Designing a minibinder against a bacterial globin

The target is a globin from Alphaproteobacteria: MTAHQTDHAVMEDSLEALGDRYDGIAAELFDRFIADHPHYAPVFLNPEAARERMTRETLEAMLGLAAGEWWVDHAVTNFIDLHHNYADFTPHDYAAWFALVIETMASRAGADWPAGASAAWQRQADGLVARVATVDRNSEVPVRT

The starting binder has 63 residues: RRRFSFFADLDPDDESPAEIFDYLFDYAYSQFFDYYGPAAQDPEYFSYFLRYFFRFFYRFLRR

In silico complex, binder last:
């Protein structure tokens, strides 16, 4: 069989391989991210719910980008607008978070992690970071009264 | 494992501005509440949410 396998298909396979080892991943991801960026710790007013949502929405955005979904640019704008009042996250911060998500999934899946899965996720993460870098300039709206 | 989706259930080409508003508002406020917790209900934070939500919604309609 020589059927083409898309990044989206490989990413979906990797989530299947991860299976129940996904459980508790948001807490690990958050702890590791804060360990690397301790100045962000006090920013999270509701960390238990926020980390679960951050993790879910990160995976959704990467999968959506891989699938060519129309809503991805809106999701990126939503991330930026939401966090603007919360913290001044940089494109580098988003890149660090995405890399951590990919690394942690691969580590938990171990030998079951499909070949090429990390690269497929990373291509989408790079695409999201590029979009983050452009959205701030496109999201400005006059707020003068 | 269940597929993850942001706005996947929304069809902006077939839905009225009011239907789009309701969907996006519910999504965005649920998201805001997860990040802010009970503080999301304070008038200052809610006012802040509304200002940013209308900016997002307005931009979304001009897609």
């Amino acid at each position: 069989m020589t059927a083409h396998q898309t990044d989206h298909a490989v990413m979906e396979d990797s989530l299947e391989a991860l299976g129940d080892r996904y459980d508790g991943i948001a807490a690990e991801l958050f702890d590791r991210f804060i360990a690397d960026h301790p100045h962000y710790a006090p920013v999270f007013l509701n960390p238990e719910a926020a980390r679960e949502r951050m993790t879910r929405e990160t995976l959704e955005a990467m999968l959506g980008l891989a699938a060519g979904e129309w809503w991805v640019d809106h999701a990126v704008t939503n991330f930026i607008d939401l966090h603007h009042n919360y913290a001044d996250f940089t494109p580098h911060d988003y890149a660090a978070w995405f890399a951590l998500v990919i690394e942690t999934m691969a580590s938990r899946a171990g030998a079951d992690w499909p070949a090429g899965a990390s690269a497929a996720w990373q291509r989408q993460a790079d695409g999201l970071v590029a979009r983050v870098a452009t959205v701030d300039r496109n999201s400005e709206v006059p707020v003068r009264t | 494992r269940r597929r993850f989706s942001f706005f996947a259930d929304l069809d902006p080409d077939d839905e009225s501005p009011a239907e789009i508003f309701d969907y996006l508002f519910d999504y965005a406020y649920s998201q805001f509440f997860d990040y802010y917790g009970p503080a999301a209900q304070d008038p200052e934070y809610f006012s802040y949410f509304l200002r940013y939500f209308f900016r997002f919604f307005y931009r979304f309609l001009r897609r």

The site is mostly helical, running from the target's Ala49 to Glu60 and from Trp71 to Tyr86, with Leu45, Asn46 and Trp70 in neighbouring loops. The binder meets it with an N-terminal loop and two helices. All structures and binding effects here are computed estimates that only experiments could confirm.

Each variant is compared with the parent sequence, the best design up to that point. Mutations are always in the binder.

What does R3H + P12V + S30E do to the starting design? Predicted binding is about the same, so the parent stays. Binder position 3 has no steady contact either way, and Val12 rests on target Trp70 as proline did. In the first helix, Glu30 gives up serine's hydrogen bonds to target Arg53, which suggests they are dispensable.

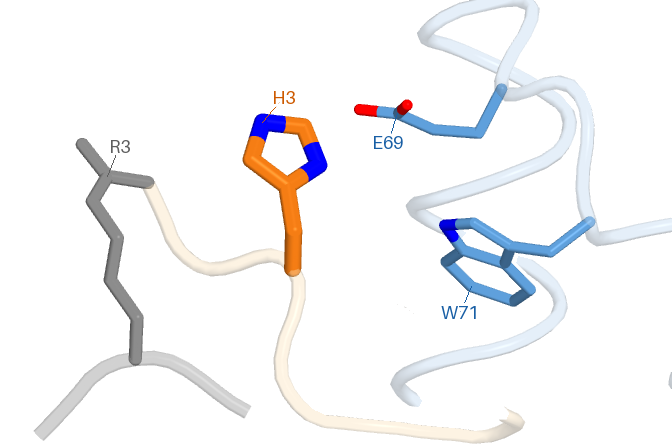
R3H near target Glu69 and Trp71, with the old binder laid onto the new pose, the old side chain gray, the new one orange and target residues blue. These views use one predicted model apiece and draw its polar contacts as dashes; the text goes by what most predictions agree on, which may be fewer bonds.

How does F6N + Y35N + Y36F fare? By the model, it is less likely to bind. In the parent, the binder's Phe6 lies against target Trp71 and Phe79, while its Tyr35 nestles among target Ala50, Met54, Leu82, His83 and Tyr86. Small, polar asparagines probably cannot cover these surfaces, but the variant has no reliable pose to show which change matters.

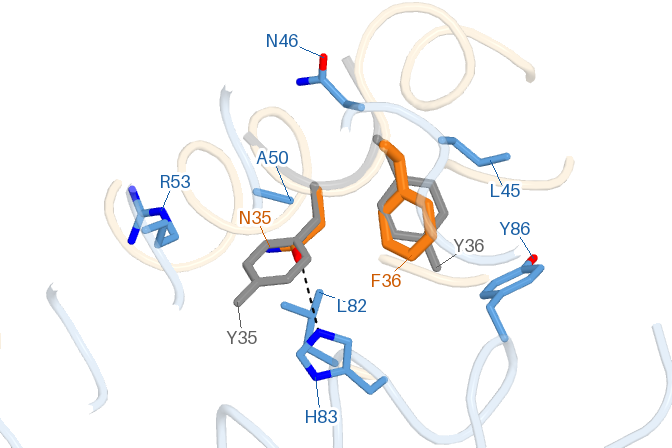
Y35N + Y36F with target Leu45, Asn46, Leu82, His83 and Tyr86.

What happens with L10K? The model sees little difference, and the parent is kept. In the binder's loop, Leu10 leans on target Trp70, whereas lysine finds no lasting partner. That hydrophobic contact appears to contribute little.

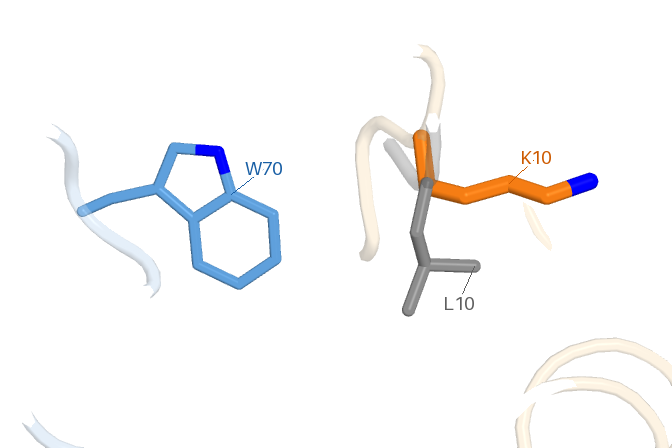
L10K beside target Trp70.

Where does R1D + F7W + S30D lead? It is predicted to strengthen binding and becomes the parent. The binder's Phe7 touched target Trp70, Trp71 and His74; Trp7 trades the Trp70 contact for Ala75. Its Asp1 has no steady contact, and its Asp30 only grazes target Arg53. The broader indole ring may suit this aromatic patch, though the three mutations cannot be credited separately.

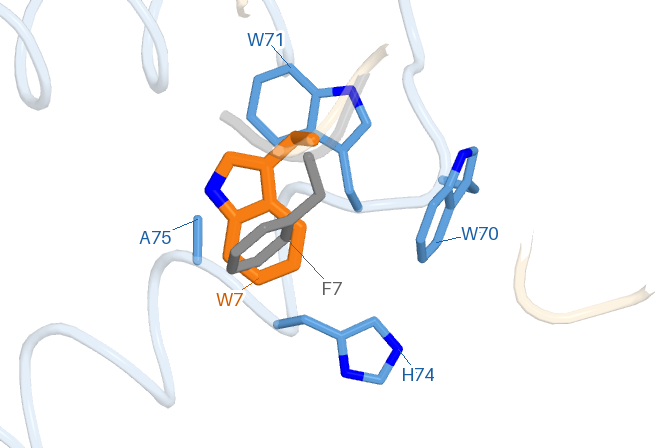
F7W among target Trp70, Trp71, His74 and Ala75.

What is the effect of Y36F alone? It is expected to hurt. At the end of the binder's first helix, either ring contacts target Leu45 and Tyr86, but neighbouring Tyr35 now loses its backbone hydrogen bond to Tyr86. The missing hydroxyl may help position this stretch indirectly.

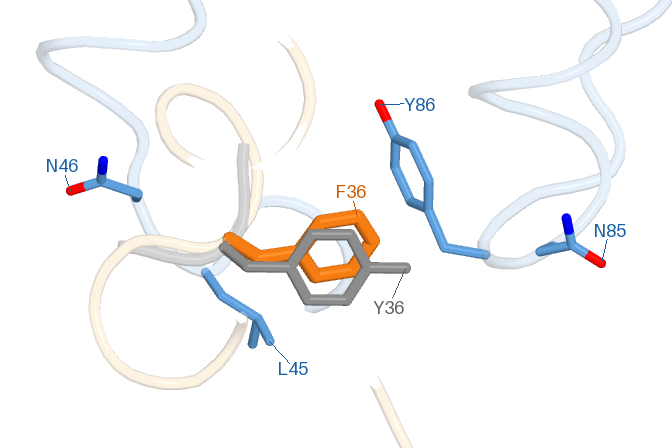
Y36F with target Leu45, Asn46, Asn85 and Tyr86.

How does the model judge D42E? This variant is less likely to bind. Position 42 lies in the loop between the binder's helices, and neither acid holds on to the target. Elsewhere, the binder's Tyr35 loses its backbone bond to target Tyr86, and its Arg55 loses a salt bridge to target Asp81. A change in loop shape is a possible cause.

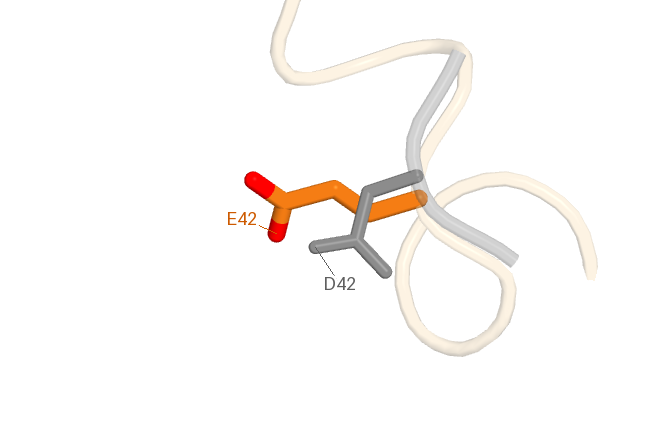
D42E, with no target residue close enough to draw.

What comes of Y48W? Binding is predicted to weaken. In the binder's second helix, Tyr48 only brushes target Asn85, and tryptophan presses against it more fully. The contacts do not explain the loss.

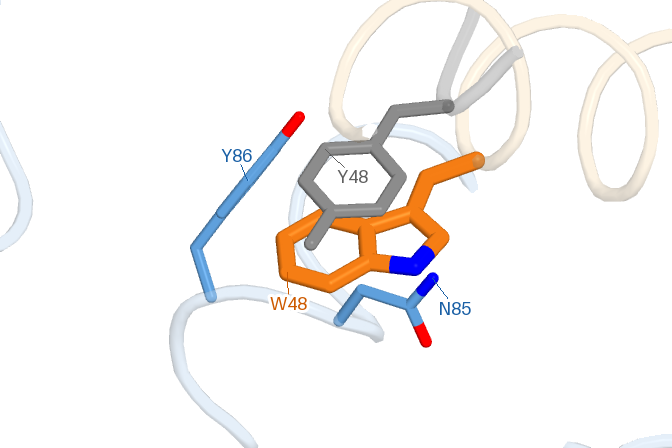
Y48W near target Asn85 and Tyr86.

What about F4R + Y36F + R62E? The combination is expected to hurt. The binder's Phe4 lay against target Leu59 and Glu60, and arginine lets go of both. Position 62 has no steady contact before or after. Since Y36F already scored as unfavourable in this parent, the other two need not be responsible.

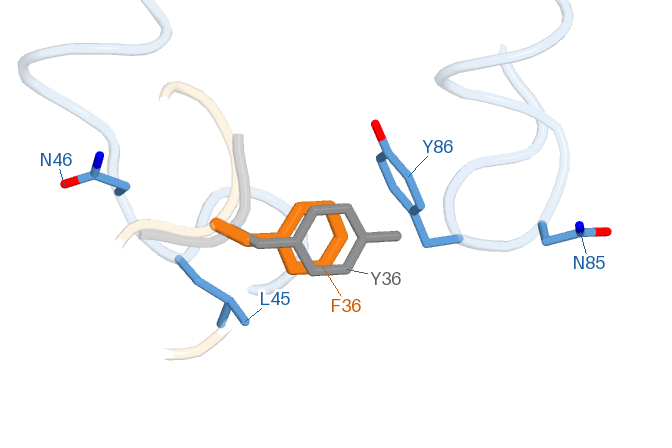
Y36F beside target Leu45, Asn46, Asn85 and Tyr86.

Does F33R + F56H + R59I change the outlook? The model makes it less likely to bind. Binder position 33 still just skims target Asn46, and His56 stays against target Asn78 while hydrogen bonding to Asp81. Ile59, however, loses arginine's contact with target Thr77 and its salt bridge to Asp81. Removing that charge pair from the second helix is a plausible cost.

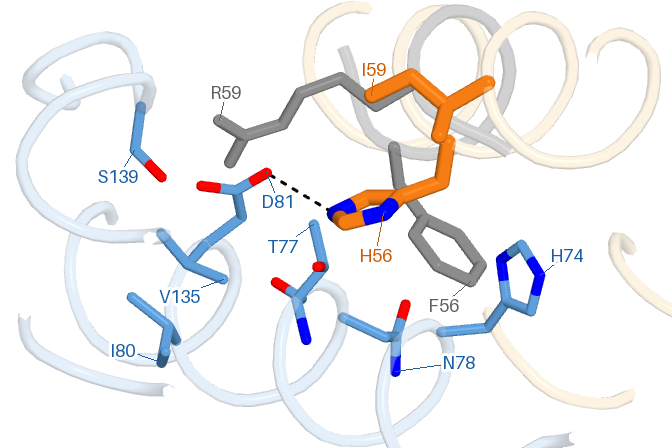
F56H + R59I with target His74, Thr77, Asn78 and Asp81.

How does A28M + F33Y + Y52F compare? It is expected to help, and is carried forward as the parent. The binder's Met28 and Tyr33 lightly touch target Asn78 and Asn46, respectively. Its Phe52 drops tyrosine's hydrogen bond to target Asn78 but stays against Asp81 and Leu82, while its Phe4 gains target Leu15 and Tyr22. Better hydrophobic packing may be the reason, though no mutation is isolated.

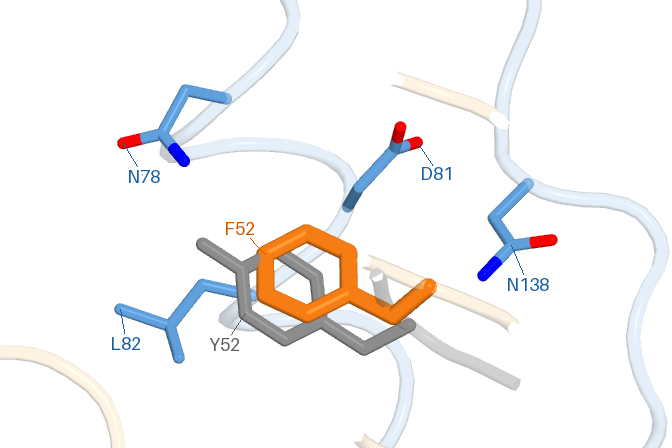
Y52F near target Asn78, Asp81 and Leu82.

What follows from F6Y + Y35M + Y48N? Binding is predicted to weaken sharply. The binder's Tyr6 loses a backbone hydrogen bond to target Glu60, and its Asn48 keeps target Asn85 but leaves Glu140 and Val143. Its Met35 still reaches target Ala50, Leu82 and His83, but gives up Arg53, Met54 and Tyr86, along with the hydrogen bond to His83. Tyr35 is the leading suspect, since methionine replaces neither its flat ring nor its hydroxyl.

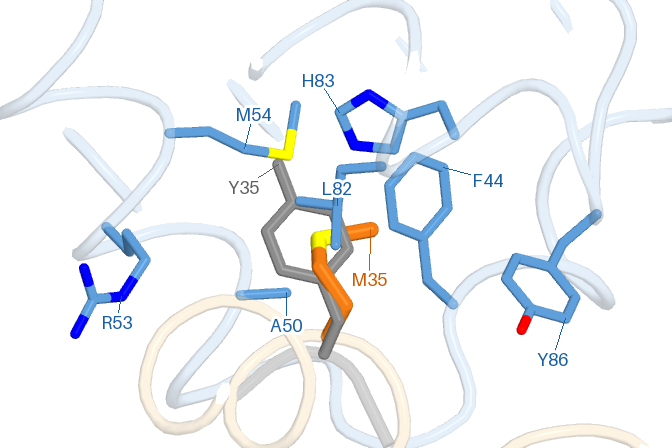
Y35M among target Phe44, Ala50, Met54, Leu82, His83 and Tyr86.

How does F4I + F52M + F56H turn out? By the model, this variant is less likely to bind. The binder's Phe4 spanned a patch including target Leu15, Tyr22, Leu59 and Leu63, whereas isoleucine only grazes Glu60. Its Met52 keeps the same neighbours, and its His56 exchanges contact with target His74 for a hydrogen bond to Asp81. Reduced nonpolar coverage may outweigh that new bond.

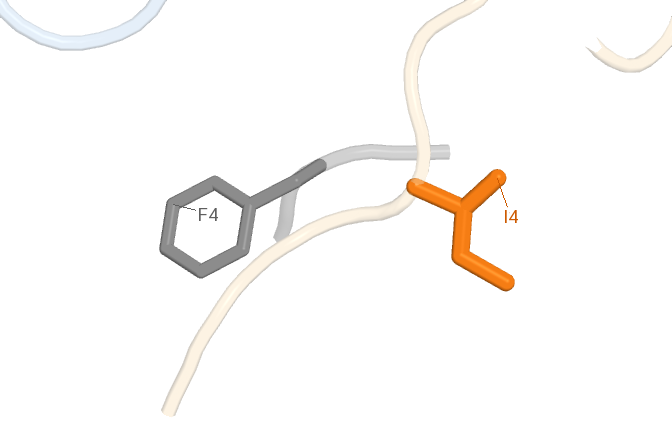
F4I, with the old binder laid onto the new pose and no target residue close enough to draw.

What is the result of R3H + M28F + E44L? It is expected to hurt. The binder's Phe28 sits more closely on target Asn78 than methionine did, and its Leu44 makes a faint new contact with target Thr145. Meanwhile its His3 leaves target Tyr22, and its Phe4 leaves Leu15, Tyr22 and Leu59. The loop's detachment could contribute, but the cause is uncertain.

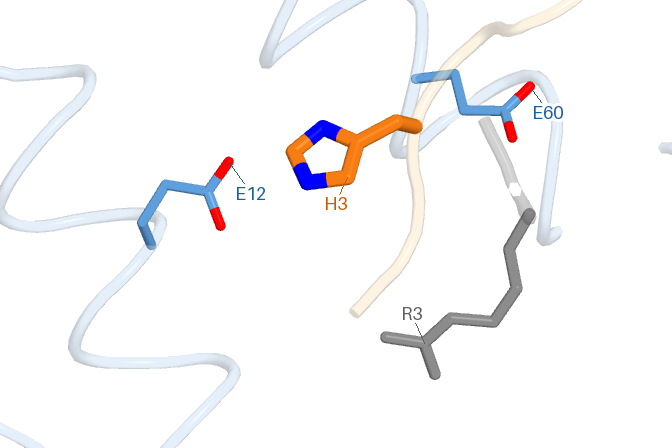
R3H near target Glu12 and Glu60, with the old binder laid onto the new pose.

What does R51D do? Predicted binding strengthens, making this the new parent. In the binder's second helix, Arg51 scarcely reached target Glu140, while the shorter aspartate hydrogen bonds to target Asn85. A carboxylate is a good acceptor for that amide, which may explain the gain. The binder's Arg3 and Phe4 leave target Tyr22 here too, so that contact seems optional.

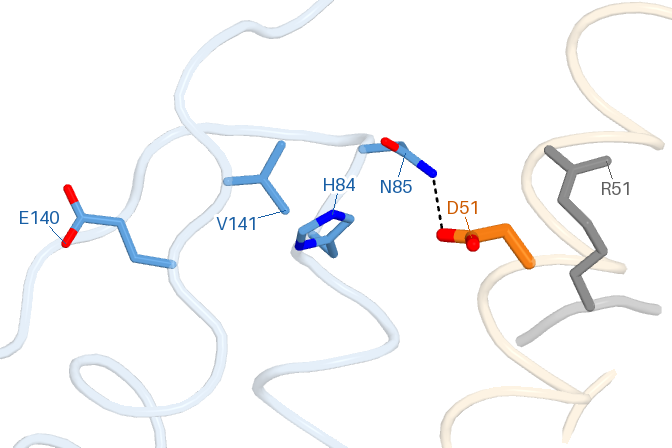
R51D with target His84, Asn85, Glu140 and Val141.

How is G37T + Y48Q + F52L judged? The model finds it much less likely to bind. The binder's Thr37 presses on target Asn46, its Gln48 swaps packing on target Asn85 for a hydrogen bond to Tyr86, and its Leu52 stays on target Asp81 and Leu82. The pose shifts, and the binder's Tyr33 and Asp34 lose backbone bonds to target Asn46 and Ala50. Replacing a flexible loop glycine or shrinking the two rings could each disturb the fit.

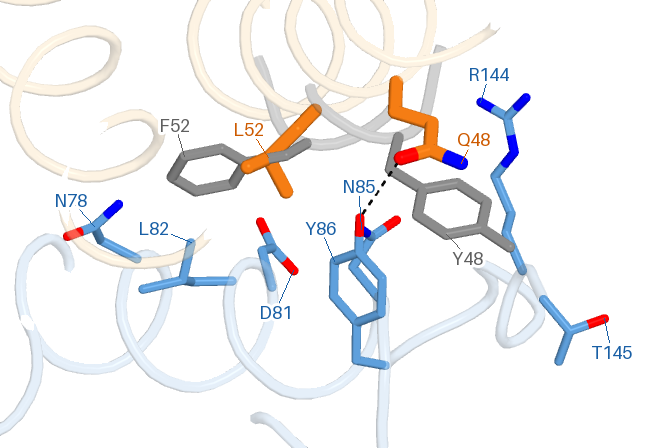
F52L + Y48Q near target Asp81, Leu82, Asn85 and Tyr86.

What does Y36F do in this parent? Again it is predicted to weaken binding. The ring keeps target Leu45 and Tyr86, but the binder's Tyr35 once more loses its backbone bond to Tyr86, and its Asp51 loses the bond to target Asn85. The repeat supports an indirect role for the hydroxyl.

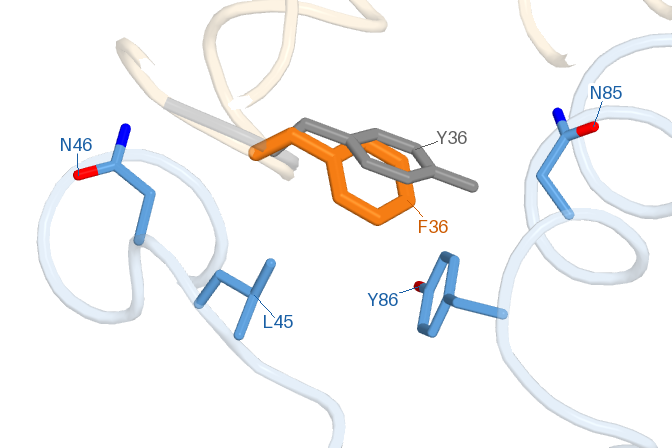
Y36F next to target Leu45, Asn46, Asn85 and Tyr86.

What happens with A8V? It is expected to hurt. Both alanine and valine at this loop position only brush target Trp71, and the binder's Arg59 comes off target Thr77. The contacts offer no clear explanation.

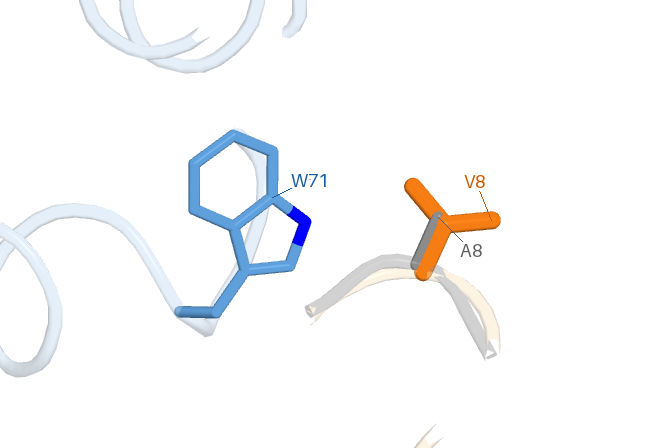
A8V beside target Trp71.

How does F4R fare by itself? Predicted binding hardly changes, so the parent stays. The binder's Phe4 has no steady contact in this parent, and neither does arginine, so there is little to lose. Its Asp51 bond to target Asn85 also disappears, a caution against treating that bond as essential.

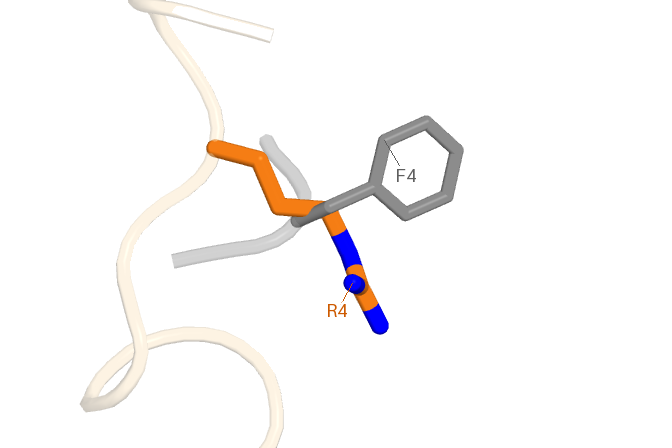
F4R, with no target residue close enough to draw.

What is the outcome of D1R + Y36F + Y48R? By the model, it is less likely to bind. Binder position 1 remains free of the target. The binder's Phe36 adds target Asn85 to its neighbours, but its Arg48 touches Asn85 less than tyrosine did, and the bond from Asp51 is lost. Y36F alone could account for the decline.

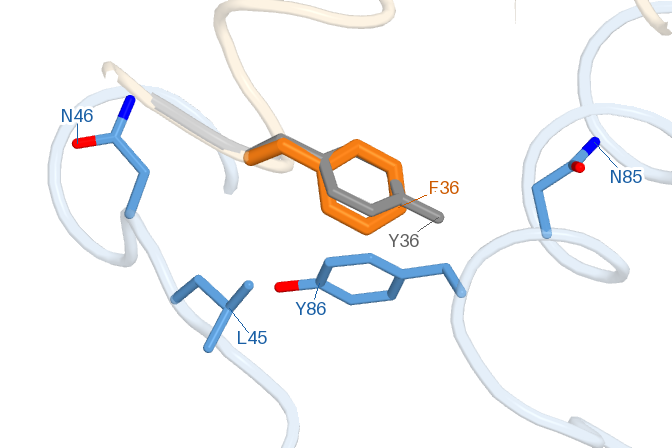
Y36F shown with target Leu45, Asn46, Asn85 and Tyr86.

The best design carries R1D + F7W + A28M + S30D + F33Y + R51D + Y52F. It has a confidently modelled interface and is predicted to be far more likely to bind than the start.

Its sequence is: DRRFSFWADLDPDDESPAEIFDYLFDYMYDQFYDYYGPAAQDPEYFSYFLDFFFRFFYRFLRR

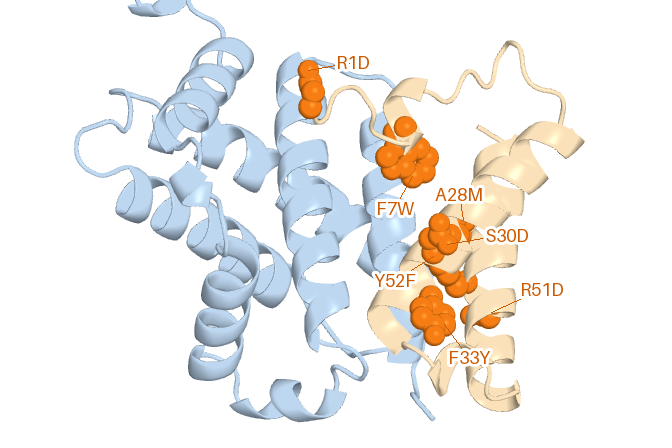
The final complex, with the target pale blue, the binder pale orange and side chains that differ from the start as orange spheres.

The predictions favor a binder centred on Tyr35, whose ring fits among target Ala50, Met54, Leu82 and Tyr86 and whose hydroxyl can bond to His83. Beside it, they favor tyrosine at binder position 36, against target Leu45 and Tyr86. In the model, the binder's Asp34 pairs with target Arg53, and its Tyr27 and Gln31 hydrogen bond to target Glu57.

The favored design also lays aromatic Trp7, Phe56 and Phe60 around target His74, and Phe52 on target Leu82. Its second helix offers Tyr48 and a short acid, Asp51, to target Asn85, and a positive Arg59 to target Asp81. Evidence for several of these comes only from contacts or combined mutations.

The predictions argue against Y36F, Y48W, D42E and A8V individually and, less directly, against giving up the binder's aromatic rings at 35, 52 and 56 or its charge at 59. Binder positions 4 and 10 appear more tolerant, at least where they were changed alone.